Replacing residues in a minibinder against Nipped-B

The target was the Nipped-B protein of Ridgeia piscesae, possibly a single domain of it.

Target sequence: MTGMASTIIQVYIKQILESFFHHHSQVRMIALGVITLILRQGLMHPVQIVPYLISMGTDSDSTIRAKAATYELC

Starting binder sequence: MSKKERQEKELKALEKVVDFMASNKGILESIIEDLEEKEKDGDISKEEKEDLKRYKNLLSAGDNIKKDYDKFEKKVNS

The two are predicted to dock like this:
Amino acid sequence: MTGMASTIIQVYIKQILESFFHHHSQVRMIALGVITLILRQGLMHPVQIVPYLISMGTDSDSTIRAKAATYELC
Amino acid sequence: MSKKERQEKELKALEKVVDFMASNKGILESIIEDLEEKEKDGDISKEEKEDLKRYKNLLSAGDNIKKDYDKFEKKVNS
């Protein structure tokens, strides 16, 4: 789905993904829930998320880098 | 599918994201408040300060998605 809704989500997807790669279980569950809805509703395809995951793989935070790599394998 | 039908489908999909973030807003605000209290007390680590920024960005994203949803919904139904 490549319309206004997808455009809106793409503005904020980085902030959502950064919260997914995090040690706090409640925040991780919230971010995972949002990402799952985005994918299930067809607002973004997994291939569109990959560039953001690659960018996070160069993050100075080693935890973010490790989790970004894990998500790409899935 | 007509343009309006496509836009209504987009609104419905985006609404689910808006509703989910709204239902979790209170939990996120509580987590942020705990970290802000640590920051005020000088007890916050460098890692926790980065986490605080991430959580504030997530909260802001939810609010902004809601704003953008409302604008989009208004245009479709005007």
């Amino acid at each position: 789905m490549t319309g206004m809704a997808s455009t809106i989500i793409q503005v904020y997807i980085k902030q959502i993904l950064e919260s997914f790669f995090h040690h706090h279980s409640q925040v991780r569950m919230i971010a995972l829930g949002v990402i799952t809805l985005i994918l299930r509703q067809g607002l973004m395809h997994p291939v569109q998320i990959v560039p953001y995951l690659i960018s996070m793989g160069t993050d100075s935070d080693s935890t973010i880098r490790a989790k970004a790599a894990t998500y790409e394998l899935c | 599918m007509s343009k309006k039908e496509r836009q209504e489908k987009e609104l419905k999909a985006l609404e689910k994201v808006v509703d989910f973030m709204a239902s979790n807003k209170g939990i996120l605000e509580s987590i942020i408040e705990d970290l802000e209290e640590k920051e005020k007390d000088g007890d916050i680590s460098k890692e926790e300060k980065e986490d605080l920024k991430r959580y504030k960005n997530l909260l802001s994203a939810g609010d902004n998605i809601k704003k953008d949803y409302d604008k989009f919904e208004k245009k479709v139904n005007s």

All structures were computer models, and all effects on binding were predicted from them rather than measured.

Step 1. The starting binder was the first template, the best design so far on which each step built. Introduced into it, N24->F, I31->L, L58->F and D68->E produced a large predicted loss in binding. Binder F58 left target I16 and S19 for I30 and V34, L31 slipped away from target H24 and V27, and E68 lost the hydrogen bond to target Y12. Binder F24 still touched target I30. The blame could not be divided among the replacements, and all were dropped.

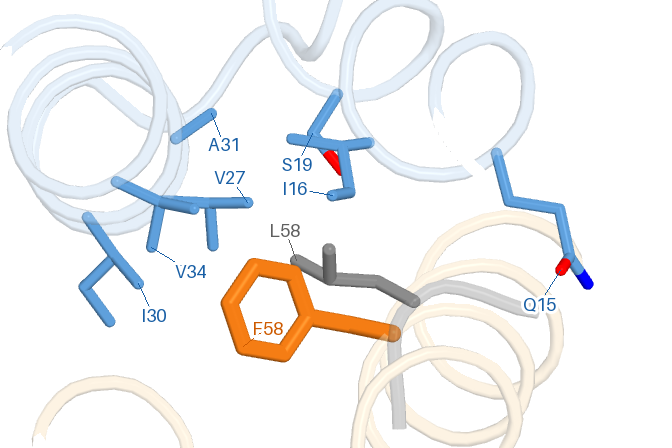
L58->F near target I16, S19, I30 and V34, with the old side chain gray, the new one orange and target residues blue. Here and below, any dashes link polar atoms that lie close in one sampled model; the description keeps to bonds found in a majority of the models.

Step 2. For the binder carrying V17->T, I27->Y, E47->D and A61->D, predicted association was strongly disfavored relative to the template. The model could not place it reliably. Binder A61 had rested against target Y12, and V17 had skirted a hydrophobic patch including target I9, V34 and L37, so polar groups may have suited these sites poorly. Binder positions 27 and 47 had made only glancing contact.

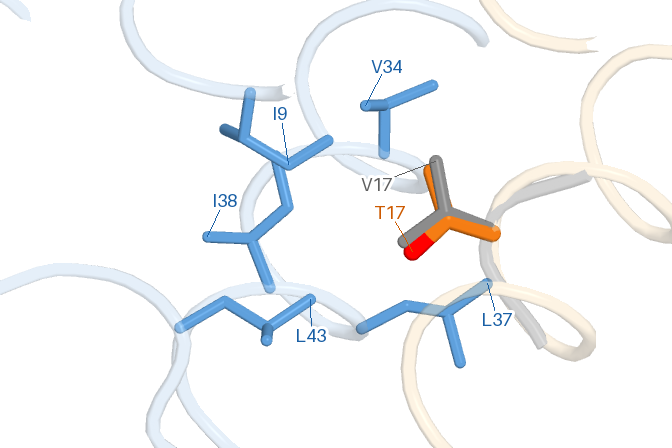
V17->T beside target I9, V34, L37, I38 and L43.

Step 3. The modelled interaction made by the Y55->W variant gained strength over the template. On the binder's second helix, tryptophan gave up tyrosine's contact and hydrogen bond with target H22 but stayed against H24 and V27. Binder K16 and V17 also reached target L37, and I31 reached target Q26. The broader ring, or the accompanying adjustment of the first helix, may have repaid the lost bond. This variant became the template.

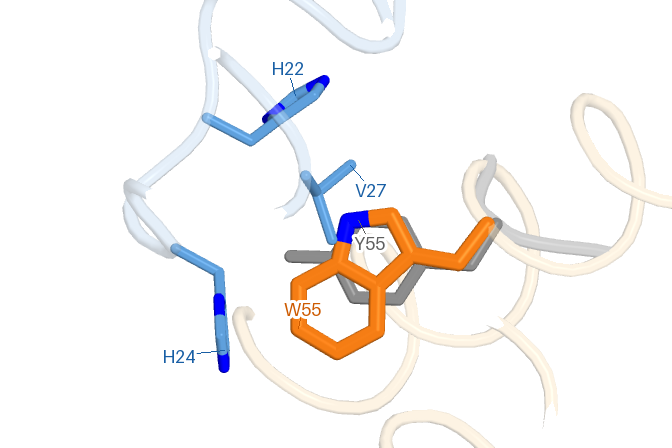
Y55->W beside target H22, H24 and V27.

Step 4. With V17->Y, F20->I, I27->T and R54->N, the predicted verdict on binding was much worse. No dependable bound structure emerged. Binder F20 had spread across target I30, G33, V34 and L37, where glycine leaves room for a flat ring. Isoleucine may have covered that surface poorly, and tyrosine at binder position 17 may have crowded it, but neither was tested alone.

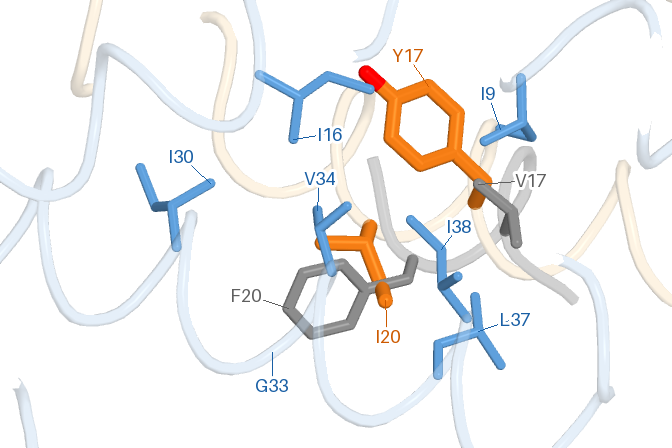
V17->Y and F20->I near target I9, I30, G33, V34 and L37.

Step 5. Following E10->D, L14->I, F20->Y and I31->V, predicted affinity decreased relative to the template. Binder D10 kept the hydrogen bonds to the backbone of target M4 and A5 but no longer reached M1. Binder I14 lost target I8, Y20 lost target I30, and V31 had no lasting contact. Though chemically conservative, each replacement gave up some packing, and these losses plausibly added up.

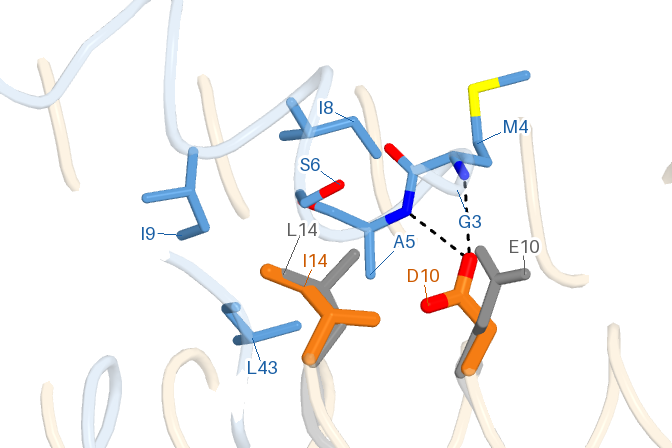
E10->D and L14->I near target G3, M4, A5, I8 and I9.

Step 6. Edited by A13->W, K16->N, N24->V and L58->T, the binder was expected to bind far less strongly. Its position on the target became uncertain. Binder A13 had sat close to target Q41 and L43, perhaps too close to admit tryptophan. Asparagine and threonine also shortened the binder side chains that had reached target L37 and Q41 from position 16 and target I16 and S19 from position 58.

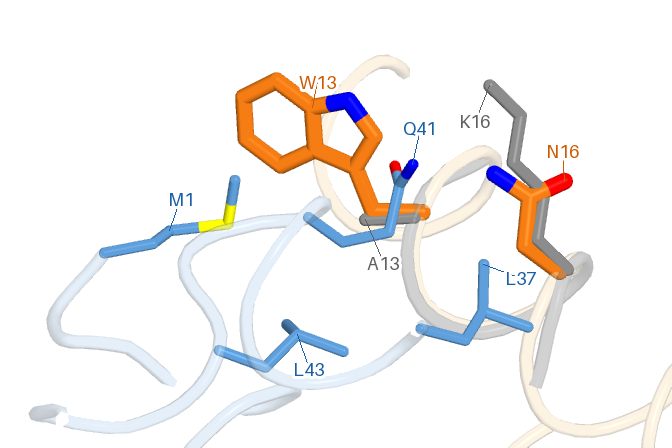
A13->W and K16->N near target L37, Q41 and L43, with the variant laid onto the template's pose.

Step 7. Introduced into the template, R54->V produced a predicted gain in binding. Binder R54 had formed a salt bridge with target D61 in the starting design, but in this template it only grazed target E18 and S19. Valine settled against both and against H22, while binder F72 gained target I8 and E10 lost target M1. A compact nonpolar group apparently fitted better than a long, flexible, charged one. V54 was carried forward alongside W55.

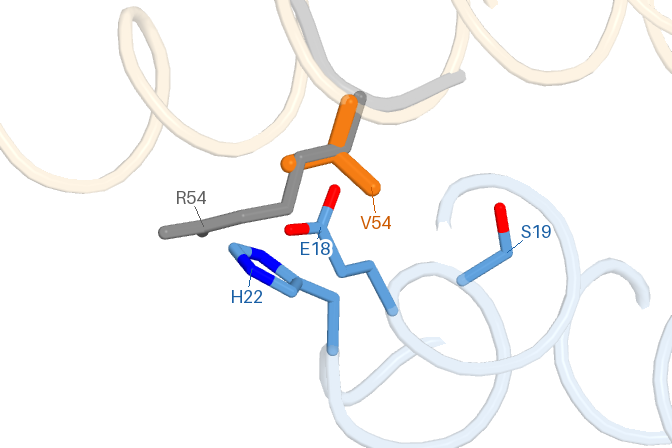
R54->V beside target E18, S19 and H22.

Step 8. For the binder carrying K74->E, predicted association was about on par with the template. Neither side chain, near the end of the binder's second helix, made lasting contact with the target, which probably explained why reversing the charge mattered so little. The template kept K74.

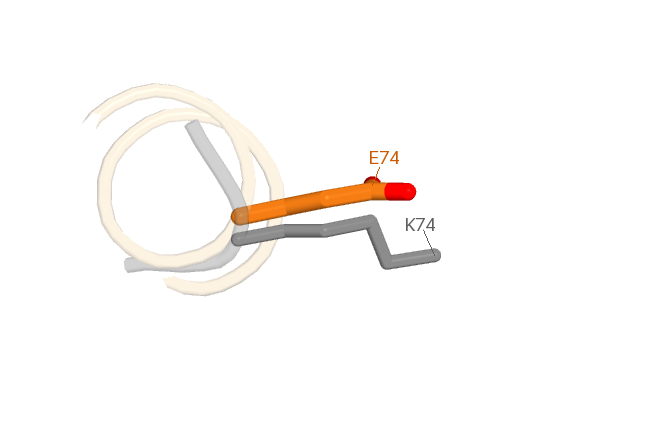
K74->E, with no target residue close enough to be drawn.

Step 9. The modelled interaction made by the variant with A13->L, L14->M, D51->Q and L58->Q lost much strength against the template. No trustworthy arrangement was found. The replacements disturbed both binder helices: A13 and L14 had fitted against target L43 and I9, respectively, D51 had hydrogen-bonded to target H22, and L58 had given target I16 a hydrophobic partner. Any of these disturbances could have contributed.

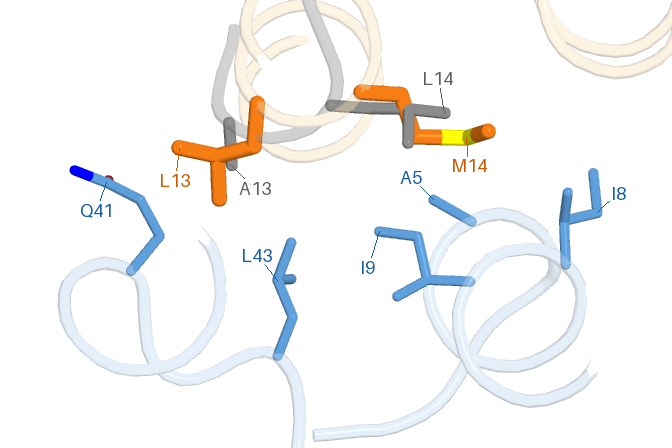
L14->M and A13->L near target A5, I8, I9, Q41 and L43.

Step 10. For E10->Y, L14->Y, K16->M and L28->R, the computed verdict was that binding worsened sharply. The complex could not be modelled with confidence. Binder E10 had accepted hydrogen bonds from the backbone of target M4 and A5, a role well suited to a carboxylate at the start of a helix. Tyrosine probably filled that role poorly, and binder R28 put a charge near hydrophobic target V27.

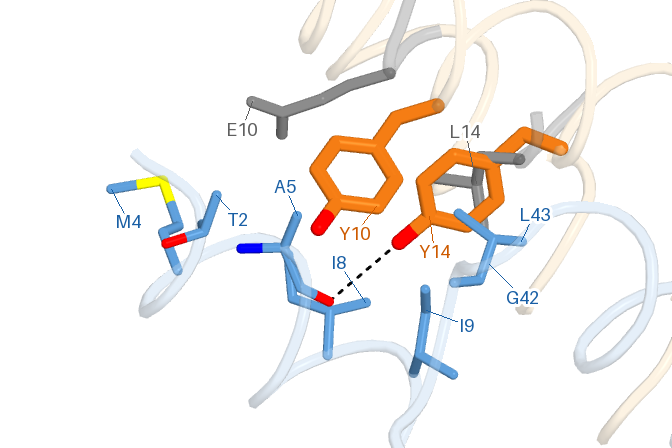
E10->Y and L14->Y near target M4, A5, I8, I9 and L43.

Step 11. After L14->W, N57->T, A61->E and F72->G, predicted affinity fell far below the template's. The binding geometry was unresolved, leaving only the old contacts as clues. Tryptophan may have overfilled the site among target A5, I8 and I9, while glutamate brought a charge beside target Y12. Glycine removed the binder ring that had covered target M4 and I8, and it also tends to destabilize helices.

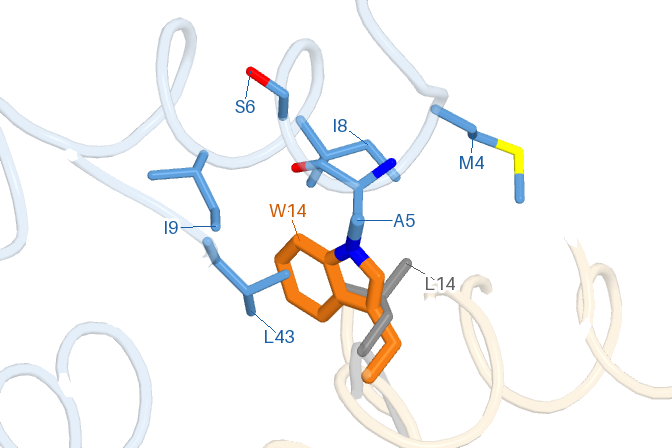
L14->W near target M4, A5, I8 and I9.

Step 12. With N24->L as its only change, the binder was expected to bind much less strongly. It had no well-defined placement. Binder N24, on the first helix, had touched target I30, a seemingly natural partner for leucine, so the contacts did not explain the result. A hydrophobic neighbor was evidently no guarantee that a hydrophobic replacement would help.

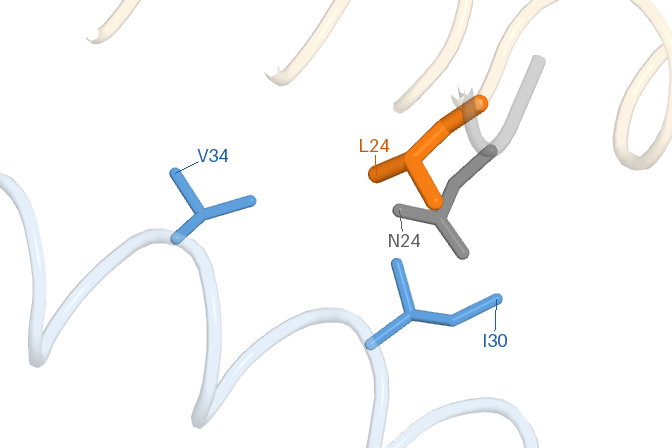
N24->L beside target I30 and V34.

Step 13. Introduced together, I31->S, V54->H, L58->Q and F72->V produced a large predicted loss in binding. Binder S31 fell away from target H24 and V27, H54 retained only target H22, and V72 lost target I8. Binder Q58 formed a hydrogen bond to target S19 but abandoned I16. The new bond apparently could not offset the widespread loss of packing.

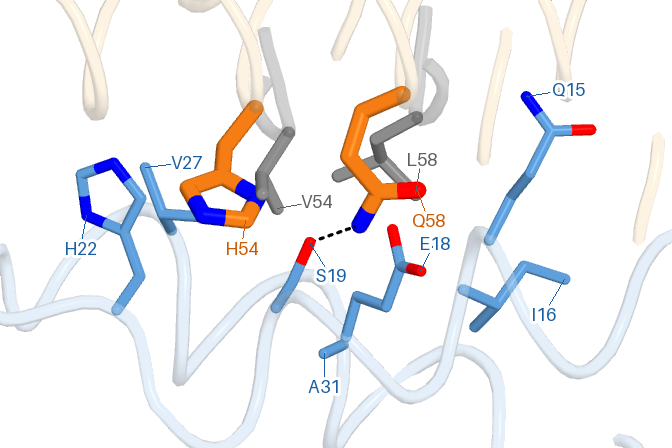
L58->Q and V54->H near target I16, E18, S19 and H22.

Step 14. For the binder carrying L14->A, K16->R, N64->Q and D68->S, modelled association was heavily disfavored relative to the template. The model settled on no convincing complex. Alanine removed most of the side chain that had met target A5, I8 and I9. Binder N64 and D68 had both engaged target Y12, the latter through a hydrogen bond, so support may have weakened there too.

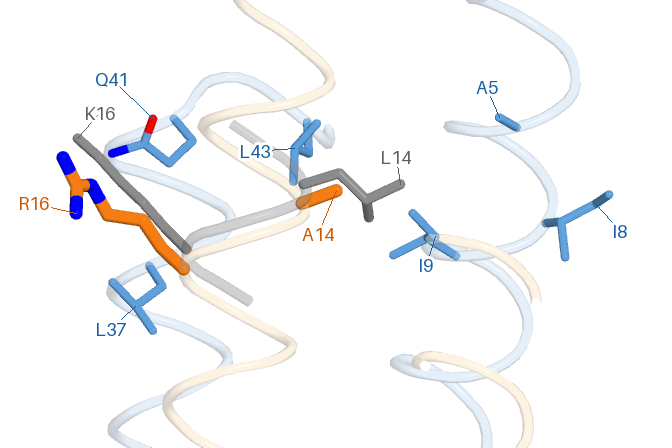
L14->A and K16->R near target A5, I8, I9, L37 and Q41.

Step 15. The predicted interaction made by the variant with F20->Y, N24->Q, V54->K and W55->Y lost strength against the template. Binder Y20 again missed target I30, as in step 5. Binder K54 hydrogen-bonded to target H22 but left E18 and S19, undoing packing gained in step 7. Binder Q24 and Y55 kept their predecessors' contacts, making positions 20 and 54 the more visible suspects.

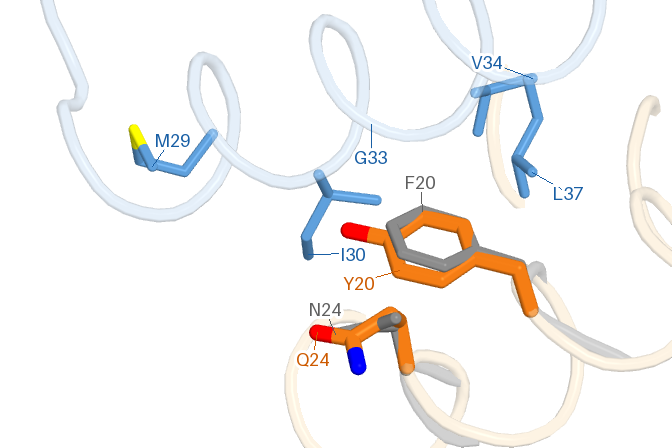
F20->Y and N24->Q near target I30, G33, V34 and L37.

Step 16. For L58->R alone, the predicted binding verdict was far worse. Arginine still touched target I16 but lost S19, and the binder's first helix rearranged its contacts, with F20 losing target I30. A long, charged side chain probably fitted badly in this largely nonpolar site. Together with the earlier variants containing phenylalanine, threonine or glutamine here, this suggested that both leucine's shape and its hydrophobicity mattered.

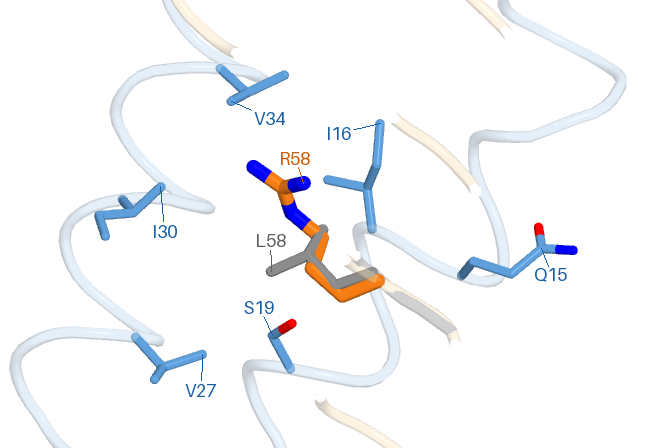
L58->R near target I16, S19, V27, I30 and V34.

Step 17. Following E8->L, M21->F, I27->T and W55->Y, predicted affinity increased over the template. Binder F21 kept target V34 and added I16, T27 met target Q26, and L8 stayed out of the interface. The restored Y55 regained target H22 and hydrogen-bonded to the backbone of H23 and H24, while binder E47 and D51 engaged target H23. Binder N57 and F72 lost target Q15 and I8, respectively. No replacement could be credited alone, and since tryptophan had outperformed tyrosine in step 3, the preference at position 55 may have depended on its surroundings. All four entered the new template.

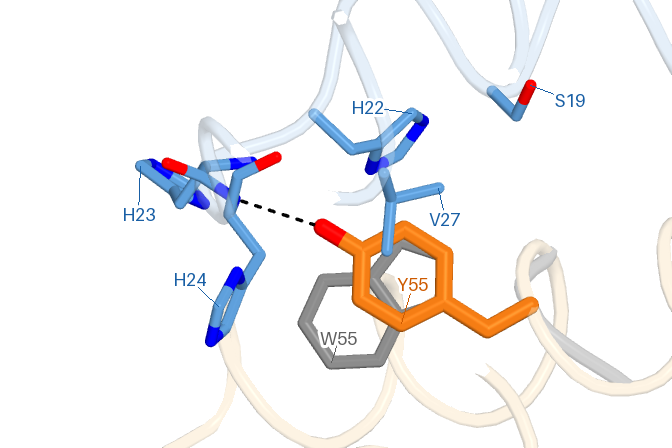
W55->Y beside target H22, H23, H24 and V27.

Step 18. Edited by E50->D, the binder was expected to bind about as strongly as the template. Both acidic side chains, on the binder's second helix, merely brushed target H22. Shortening this peripheral residue preserved its charge and apparently cost nothing important. The template retained E50.

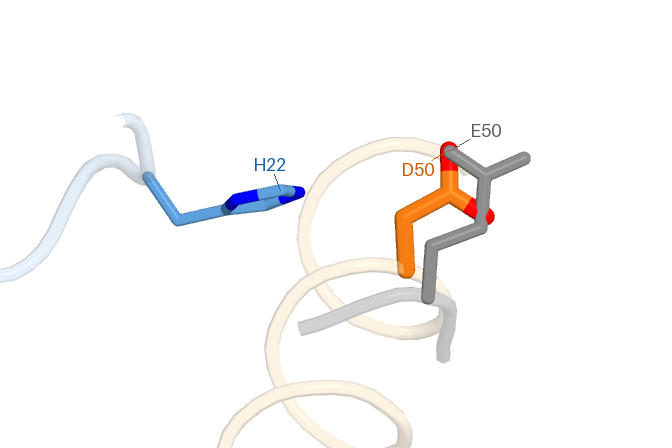
E50->D near target H22.

Step 19. Introduced into the template, I31->A produced a predicted loss in binding. Alanine kept contact with target H24 but no longer reached V27, and a new contact between binder T27 and target I30 did not compensate. Leucine, valine and serine at binder position 31 had also lost V27 in earlier combinations, suggesting that isoleucine's length and branching together supplied the fit. I31 stayed.

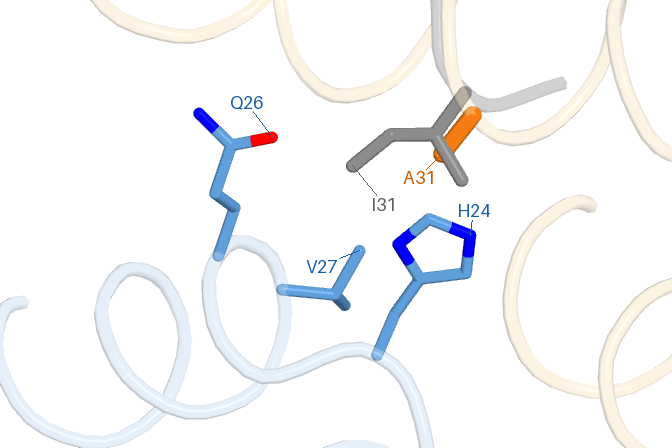
I31->A beside target H24, Q26 and V27.

The best design overall came from step 17. It differed from the start by E8->L, M21->F, I27->T and R54->V, with position 55 back at tyrosine. Its interface was modelled confidently, and its predicted binding was far better than the starting binder's.

Final binder sequence: MSKKERQLKELKALEKVVDFFASNKGTLESIIEDLEEKEKDGDISKEEKEDLKVYKNLLSAGDNIKKDYDKFEKKVNS

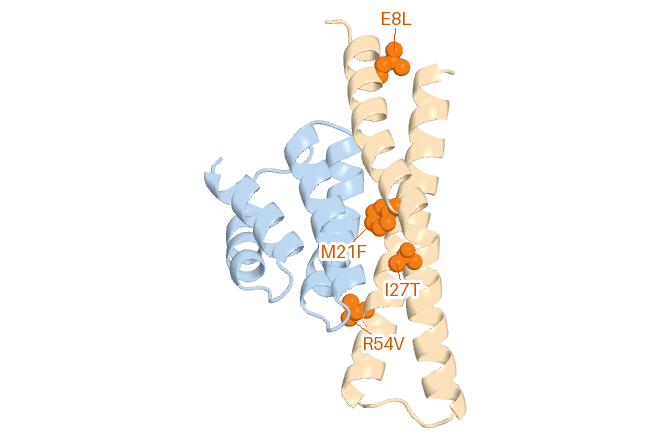
The whole final complex, with the target pale blue, the binder pale orange and side chains that differ from the start as orange spheres.

For this target, the predictions favored closely fitted hydrophobic side chains. Single replacements supported binder L58 against target I16 and S19, I31 against target H24 and V27, and compact V54 against target E18, S19 and H22. Less directly, combined replacements pointed to binder L14 among target A5, I8 and I9, F20 across target I30, G33, V34 and L37, F21 between target I16 and V34, and F72 on target M4. Small alanines remained at binder positions 13 and 61.

The favored polar groups had specific partners: binder E10 with the backbone of target M4 and A5, D51 with target H22 and H23, and D68 with target Y12. Binder position 55 accommodated an aromatic ring, tryptophan or tyrosine depending on context, beside the target's histidine loop. Position 24 did best as asparagine, for reasons the contacts left unclear.

The predictions argued against putting charge at binder position 58, shrinking position 31, making position 24 hydrophobic or trading close packing for an isolated hydrogen bond. Changing several established contacts at once was usually costly, while the replacements tried at peripheral positions 50 and 74 made little predicted difference.